Q: What is the target, and where is the site?

A: It is type II secretion system protein N from Yersinia, possibly just one domain. The site combines loops, strands and short helical stretches. Every structure and binding outcome here is a computed prediction, not a measurement.

Q: These are the sequences, with the nanobody numbered sequentially along its chain.

Target: MNSIGEIDNAPLYHGDLKLVGVLKHTDESKSIAIIDTGMEQKTYFIGDVIENINIFLVKIFIDKITISDGTTYYSLILLE

Starting nanobody: EVQLVESGGGLVQAGGSLRLSCVASGITLSDFANAWYRQPPGNERDWVATISRSGTYYADSVKGRFTVSRDNAKNTLYLQMNSLEPEDTATYYCWDFRNLIWGQGTLVTVSS

Modelled complex:
């Protein structure tokens, strides 16, 4: 099933999370996303799970991230 | 060639245990994040567990029963499954976040 196209072209996320920062590194293991959960802004690495909502970070791009709820992928676009 | 190969699946009675292995070749697992997913018969692939730089994470349905771990010397991801239930019946897949690849899967059948 899964393909790179599904991750790269995931439909927009319509929930409460906001992507407020990205630090894209050539070593993907060092790339981070800063996500506002409504209570605080936190730093995440690829594979991390946002607690209490079971959403995890799949891939970091320069201007967006792909997240998943374990079933479906979604795009979360960087806010200006 | 980059490959993930799962093994350790089989038929087990409810309440039993299995340990799944995912051996990577052509890539190194220890420098990134890896996950286990499962696909119950006739259903979508569901996330089970992740090991990342920050720690380990589990789906609510498996917390306390399953443990994900990694052996860097053997380039192998593990899933220890205890207190198995019929609802755990699925094909289990290994996932690598760096290369965005899946393994071929190993079937776990839990009989009541």
């Amino acid at each position: 099933m899964n393909s790179i196209g599904e991750i790269d072209n995931a439909p927009l996320y319509h929930g409460d999370l906001k992507l407020v920062g990205v630090l894209k590194h050539t070593d993907e293991s060092k790339s981070i996303a800063i996500i506002d959960t409504g209570m605080e802004q936190k730093t995440y690495f690829i594979g991390d799970v946002i607690e209490n909502i079971n959403i995890f970070l799949v891939k970091i791009f320069i201007d967006k991230i792909t997240i998943s709820d374990g079933t479906t992928y979604y795009s979360l676009i960087l806010l200006e | 060639e980059v490959q993930l190969v799962e093994s350790g699946g089989g038929l087990v009675q409810a309440g039993g245990s299995l340990r799944l292995s995912c051996v990577a070749s052509g890539i190194t697992l220890s420098d990134f994040a890896n996950a286990w997913y499962r696909q119950p018969p006739g259903n979508e692939r569901d996330w089970v567990a992740t090991i990342s730089r920050s720690g380990t994470y589990y789906a609510d349905s498996v917390k306390g029963r399953f443990t994900v771990s990694r052996d860097n010397a053997k380039n192998t991801l593990y899933l220890q499954m205890n207190s198995l239930e019929p609802e755990d019946t699925a094909t289990y897949y290994c996932w690598d976040f760096r290369n965005l690849i899946w393994g071929q899967g190993t079937l776990v059948t839990v009989s009541s």

Which target residues does it meet?

A: Chiefly the loop from Phe45 to Val49, strand residues Phe56 and Val58, and helical Ile4, Ile7, Glu28 and Ser29. All replacements are in the binder, and each step is compared with the parent sequence, the best so far.

Q: The binder's Phe32 in CDR1 packs on target Glu28, Ser29 and Ile46, and Ser54 in CDR2 hydrogen-bonds to Asp48. In CDR3, Trp95 contacts Ile7, while Phe97 covers Ile46, Gly47, Phe56 and Val58. What happens with Phe32His, Ser54Tyr, Trp95Tyr and Phe97Ala?

A: Predicted binding gets much weaker, with no reliable pose. Alanine probably leaves a hydrophobic patch uncovered, but four replacements share the blame.

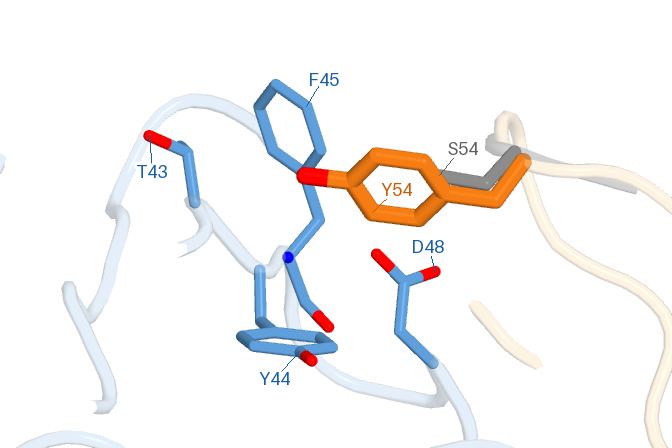
Ser54Tyr overlaid on the parent's pose near target Phe45 and Asp48, with the old side chain gray, the new orange and target residues blue. These views use one predicted model apiece and draw its polar contacts as dashes; the description keeps to bonds found in a majority of the models.

Q: Would you expect Phe32Lys alone, replacing the ring against Glu28, Ser29 and Ile46, to loosen the hold?

A: Yes, the modelled hold loosens greatly, and the placement becomes uncertain. This parent seems to need the ring's packing.

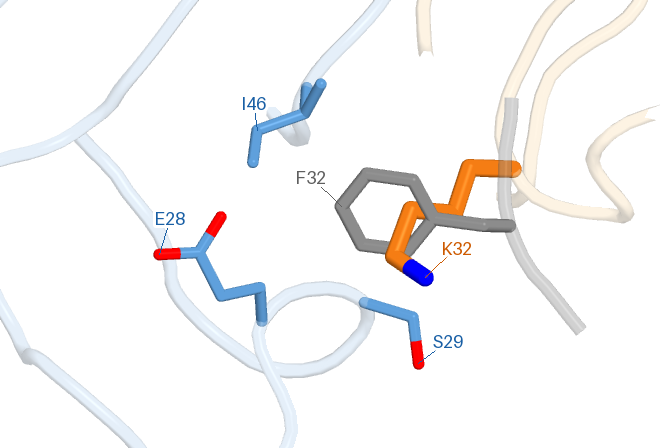
Phe32Lys beside target Glu28, Ser29 and Ile46.

Q: Beside Phe32, binder Ala33 grazes Ile46 and Gly47. Ser52 rests on Gly47 and, like Ser54, bonds to Asp48. With Phe32Ile, Ala33Val, Ser52Pro and Ser54Thr, would binding get stronger?

A: No, it is predicted to weaken sharply, without a dependable pose. Proline cannot donate a hydrogen bond, which may contribute.

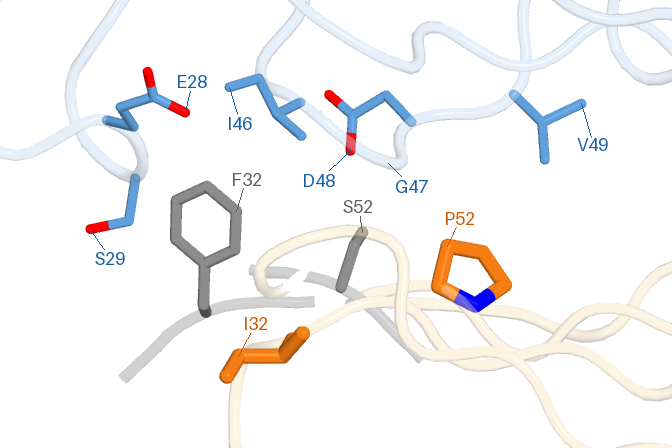
Ser52Pro and Phe32Ile near target Ser29, Ile46 and Asp48.

Q: Binder Arg98 in CDR3 only brushes Asp27 and Ser29. Is a variant with Arg98Lys, plus Phe32Trp, Ser52Gly and Phe97Ser at those established contacts, worse than the parent?

A: Yes, far worse in the prediction, with no clear docking. Losing both a hydroxyl and Phe97's ring could explain it.

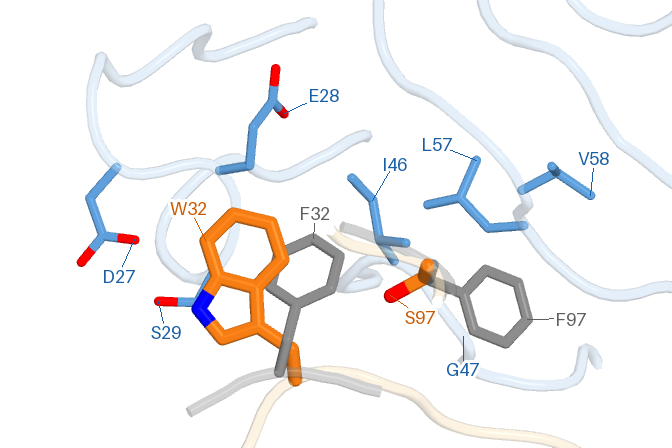
Phe32Trp and Phe97Ser overlaid on the parent's pose near target Glu28, Ile46 and Val58.

Q: What happens if that lightly touching arginine alone changes, as Arg98Gln?

A: Predicted binding is roughly unchanged, and the parent stays. Glutamine makes no lasting contact, so arginine's charge apparently adds little.

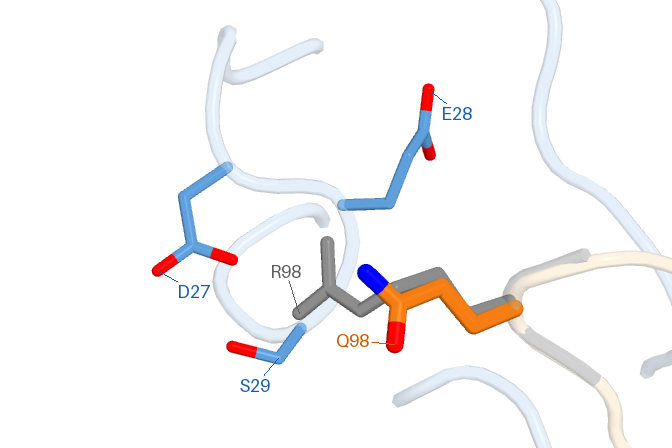
Arg98Gln near target Asp27, Glu28 and Ser29.

Q: Binder Tyr57 in CDR2 bonds to Asp48 and packs against it and Val49. Would Tyr57Phe, with Ala33Gly and Phe97Leu beside Ile46 and Gly47, loosen the hold?

A: Yes, the computed hold loosens greatly, and no pose is convincing. The missing hydroxyl and reduced packing are both plausible causes.

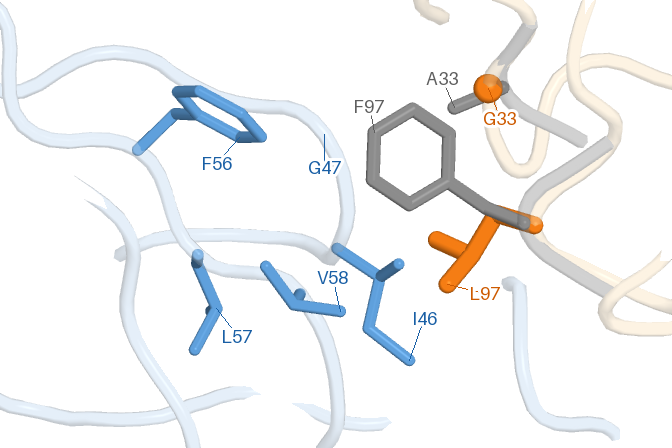
Phe97Leu and Ala33Gly overlaid on the parent's pose near target Ile46, Gly47 and Phe56.

Q: If the binder carried Ser52His, where serine meets Gly47 and Asp48, would binding strengthen?

A: No, predicted binding weakens severely, with no settled pose. The ring may be too bulky so close to the target's backbone.

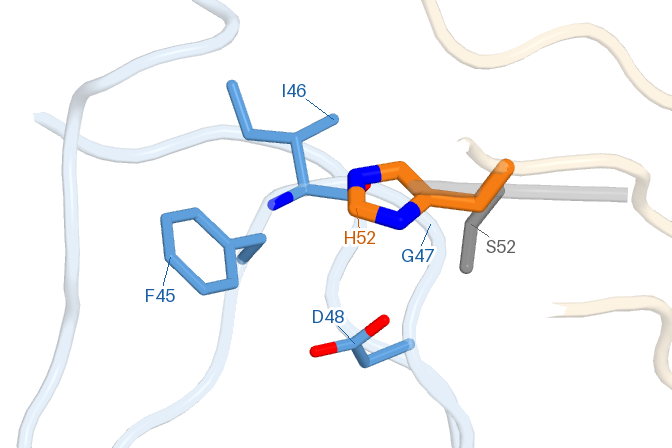
Ser52His beside target Ile46, Gly47 and Asp48.

Q: Binder Asp31 in CDR1 skims Ser29, as does Arg98. Is Asp31Arg with Arg98Asn worse when Phe32Ser and Phe97Tyr also alter the rings on Ile46?

A: Yes, it is predicted to be much worse, with uncertain placement. Losing the ring at 32 may suffice, leaving tyrosine's effect unknown.

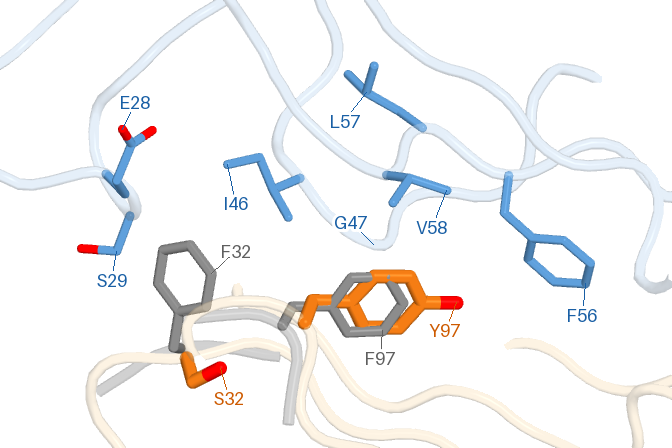
Phe97Tyr and Phe32Ser near target Ser29, Ile46 and Phe56.

Q: What happens with Asp31Gly, Phe32Leu, Tyr57Leu and Phe97His, at the contacts with Ser29, Ile46, Asp48 and Phe56?

A: Expected binding falls steeply, and no reliable pose emerges. Three aromatic contacts change together, so the cause cannot be separated.

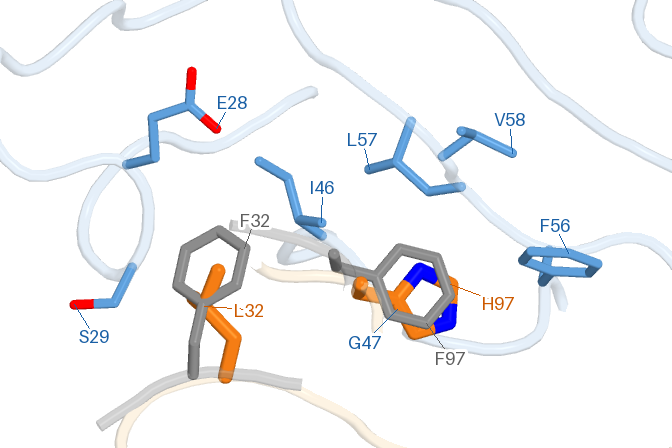
Phe97His and Phe32Leu near target Ser29, Ile46 and Phe56.

Q: Binder Ser30 in CDR1 has no stable contact. Would Ser30Asp loosen the hold, combined with Phe32Tyr on Ile46 and with Ser52Thr and Tyr57Phe at Asp48?

A: Yes, the predicted hold loosens, again without a trustworthy pose. Even these mostly conservative changes may disturb the bonds to Asp48.

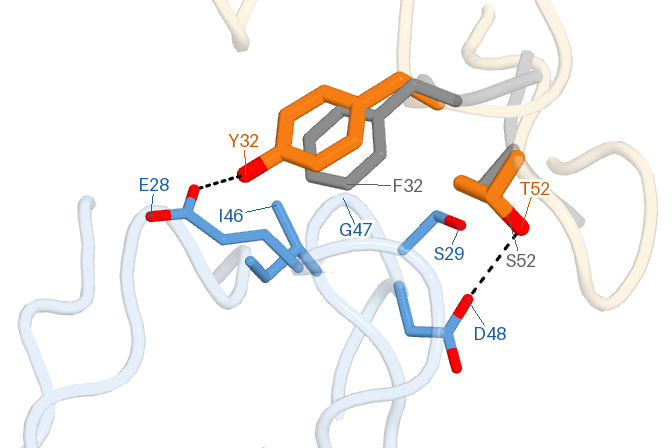
Phe32Tyr and Ser52Thr near target Ser29, Ile46 and Asp48.

Q: If Ser52Asn replaced the serine against Gly47 and Asp48, would binding get stronger?

A: Yes, much stronger in the prediction, and this becomes the parent. Asn52 keeps the Asp48 bond and adds one to Ile46's backbone. Its compact amide probably reaches both partners without histidine's bulk. Elsewhere, binder Ala33 settles on Ile46 and framework Asp46 bonds to target Thr71, while Arg53 stops packing on Ser29.

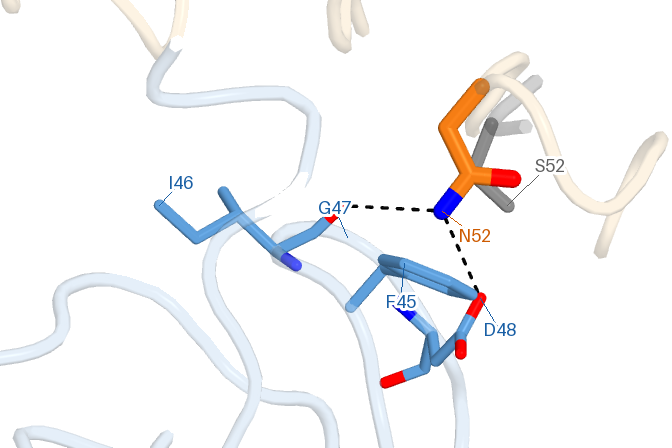
Ser52Asn beside target Ile46, Gly47 and Asp48.

Q: Now Ser30 still has no contact, Arg98 grazes Glu28, and Leu100 in CDR3 lies on Ile4 and Ile7. Is the Ser30Asp, Arg98Phe and Leu100Pro variant worse?

A: No, it is predicted to be better, and all three carry forward. Phe98 packs on Glu28. Pro100 retains both isoleucine contacts and gains a backbone hydrogen bond with Ser3, while Asp30 stays uninvolved. Added packing and a stiffer loop may both help, though neither is isolated.

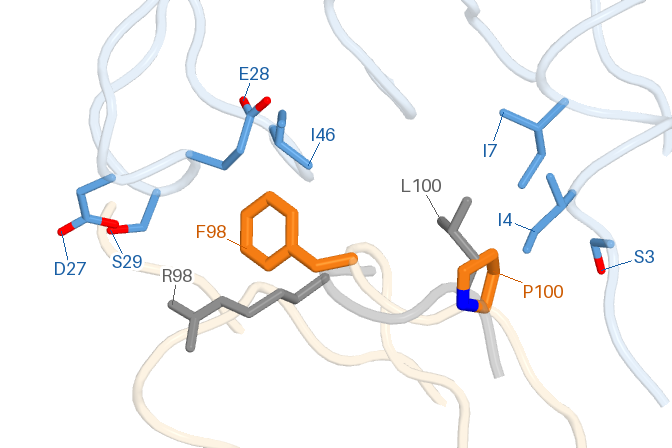
Leu100Pro and Arg98Phe near target Ser3, Ile4, Ile7 and Glu28.

Q: Binder Arg53 in CDR2 lies against Phe45. What happens with Arg53Tyr?

A: Predicted binding gets much weaker, and the pose becomes unreliable. Arginine's flexible chain or charge may suit this spot better than a rigid ring.

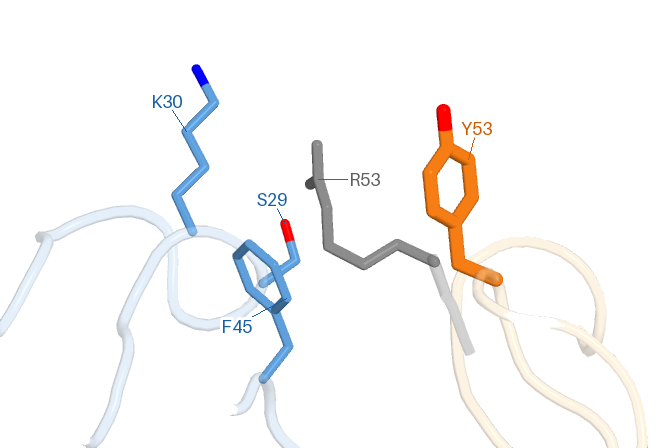
Arg53Tyr near target Ser29, Lys30 and Phe45.

Q: In this parent's CDR1, Leu29, Phe32 and Asn34 make no steady contact, and Asp31 grazes Ser29. Would Leu29Ile, Asp31Gly, Phe32Lys and Asn34Leu loosen the hold?

A: No, the modelled hold tightens, making this the parent. Gly31 and Lys32 merely brush Ser29 and the other two stay clear, so contacts don't explain the gain. Phe32Lys, costly earlier, is probably tolerable because the ring had already left the interface.

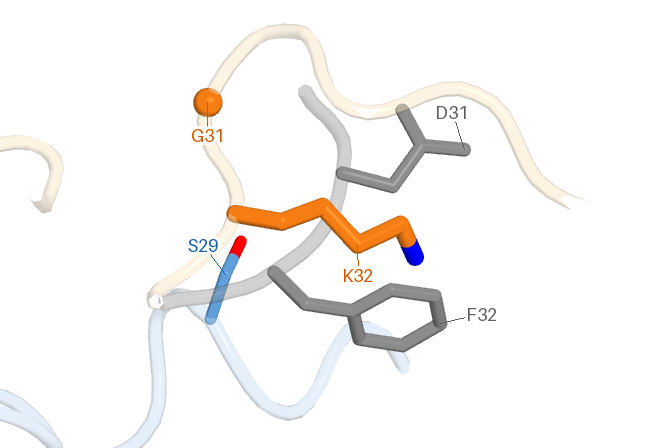
Phe32Lys and Asp31Gly near target Ser29.

Q: Binder Phe98 now covers Glu28, Ser29 and Ile46, the patch Phe32 once held. Would Phe98Tyr strengthen binding?

A: No, predicted binding stays about the same, and phenylalanine is kept. Tyrosine covers the same residues, its hydroxyl apparently adding nothing.

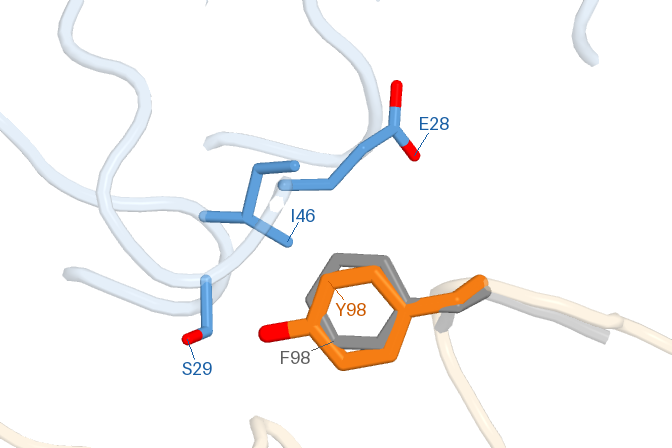
Phe98Tyr against target Glu28, Ser29 and Ile46.

Q: Tyr57 still engages Asp48 and Val49, Trp95 meets Ile7, and Phe97 spans Ile46, Gly47, Phe56 and Val58. Is the Tyr57His, Trp95Leu and Phe97Met variant worse?

A: Yes, far worse as modelled. His57 keeps only Val49, Leu95 loses Ile7, Met97 misses Val58, and Pro100's bond to Ser3 disappears. Asn52 gains packing on Gly47 and Arg53 a bond to Ser29's backbone, but the shorter reach of the replacements probably outweighs both.

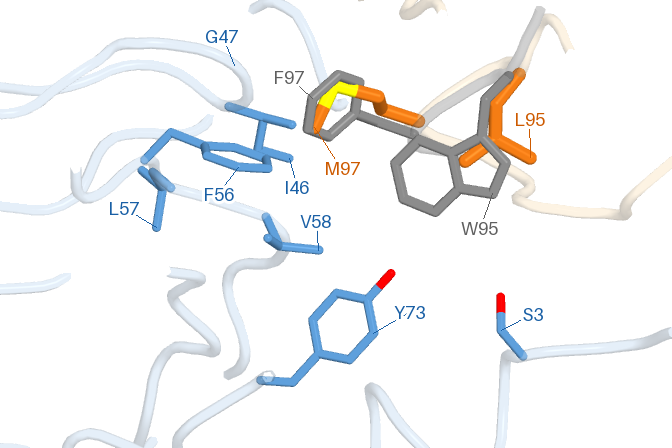
Phe97Met and Trp95Leu near target Ile46, Phe56 and Val58.

Q: Binder Thr50 in CDR2 rests on Gly47, Arg53 on Phe45, and Phe98 on Glu28, Ser29 and Ile46. What happens with Thr50His, Arg53Leu and Phe98Trp?

A: Predicted binding gets much weaker. His50 adds a bond to Gly47's backbone and packs on Phe56, Asn52 meets Gly47, and Trp98 retains its patch. However, Leu53 leaves Phe45, and packing is lost between binder Glu44 and Thr71, Trp47 and Val49, and Tyr57 and Asp48. Losing arginine may matter again, or histidine may displace its neighbours.

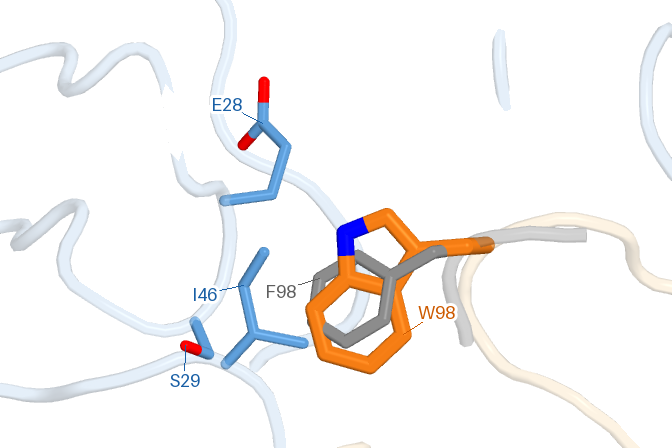
Phe98Trp against target Glu28, Ser29 and Ile46.

Q: Which design is best overall?

A: The one carrying Leu29Ile, Ser30Asp, Asp31Gly, Phe32Lys, Asn34Leu, Ser52Asn, Arg98Phe and Leu100Pro. It is predicted to bind far better than the start, with a confidently modelled interface.

Final nanobody: EVQLVESGGGLVQAGGSLRLSCVASGITIDGKALAWYRQPPGNERDWVATINRSGTYYADSVKGRFTVSRDNAKNTLYLQMNSLEPEDTATYYCWDFFNPIWGQGTLVTVSS

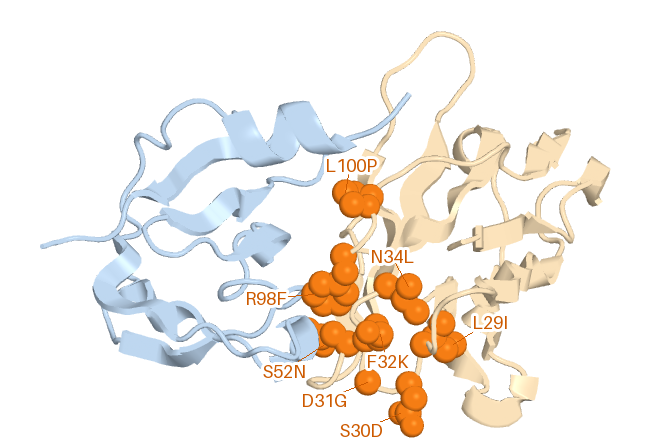
The final complex, with the target pale blue, the binder pale orange and side chains differing from the start as orange spheres.

Q: What does this target want from a binder?

A: The predictions favor hydrogen-bond donors around target Asp48: the binder's Asn52, Ser54 and Tyr57, with asparagine also reaching Ile46's backbone. Around these they favor hydrophobic cover, with Phe97 over Ile46, Gly47, Phe56 and Val58, Trp95 and Pro100 at the amino-terminal isoleucines, and framework Trp47 on Val49 and Phe56. The Glu28, Ser29 and Ile46 patch appears to want a ring, whether Phe32 initially or phenylalanine or tyrosine at 98 later. Arginine is favored at 53, against Phe45.

They disfavor histidine at 52, tyrosine at 53, and removing a ring while it still carries contacts. Shrinking positions 57, 95 and 97 also looks risky, although that evidence comes only from combined replacements.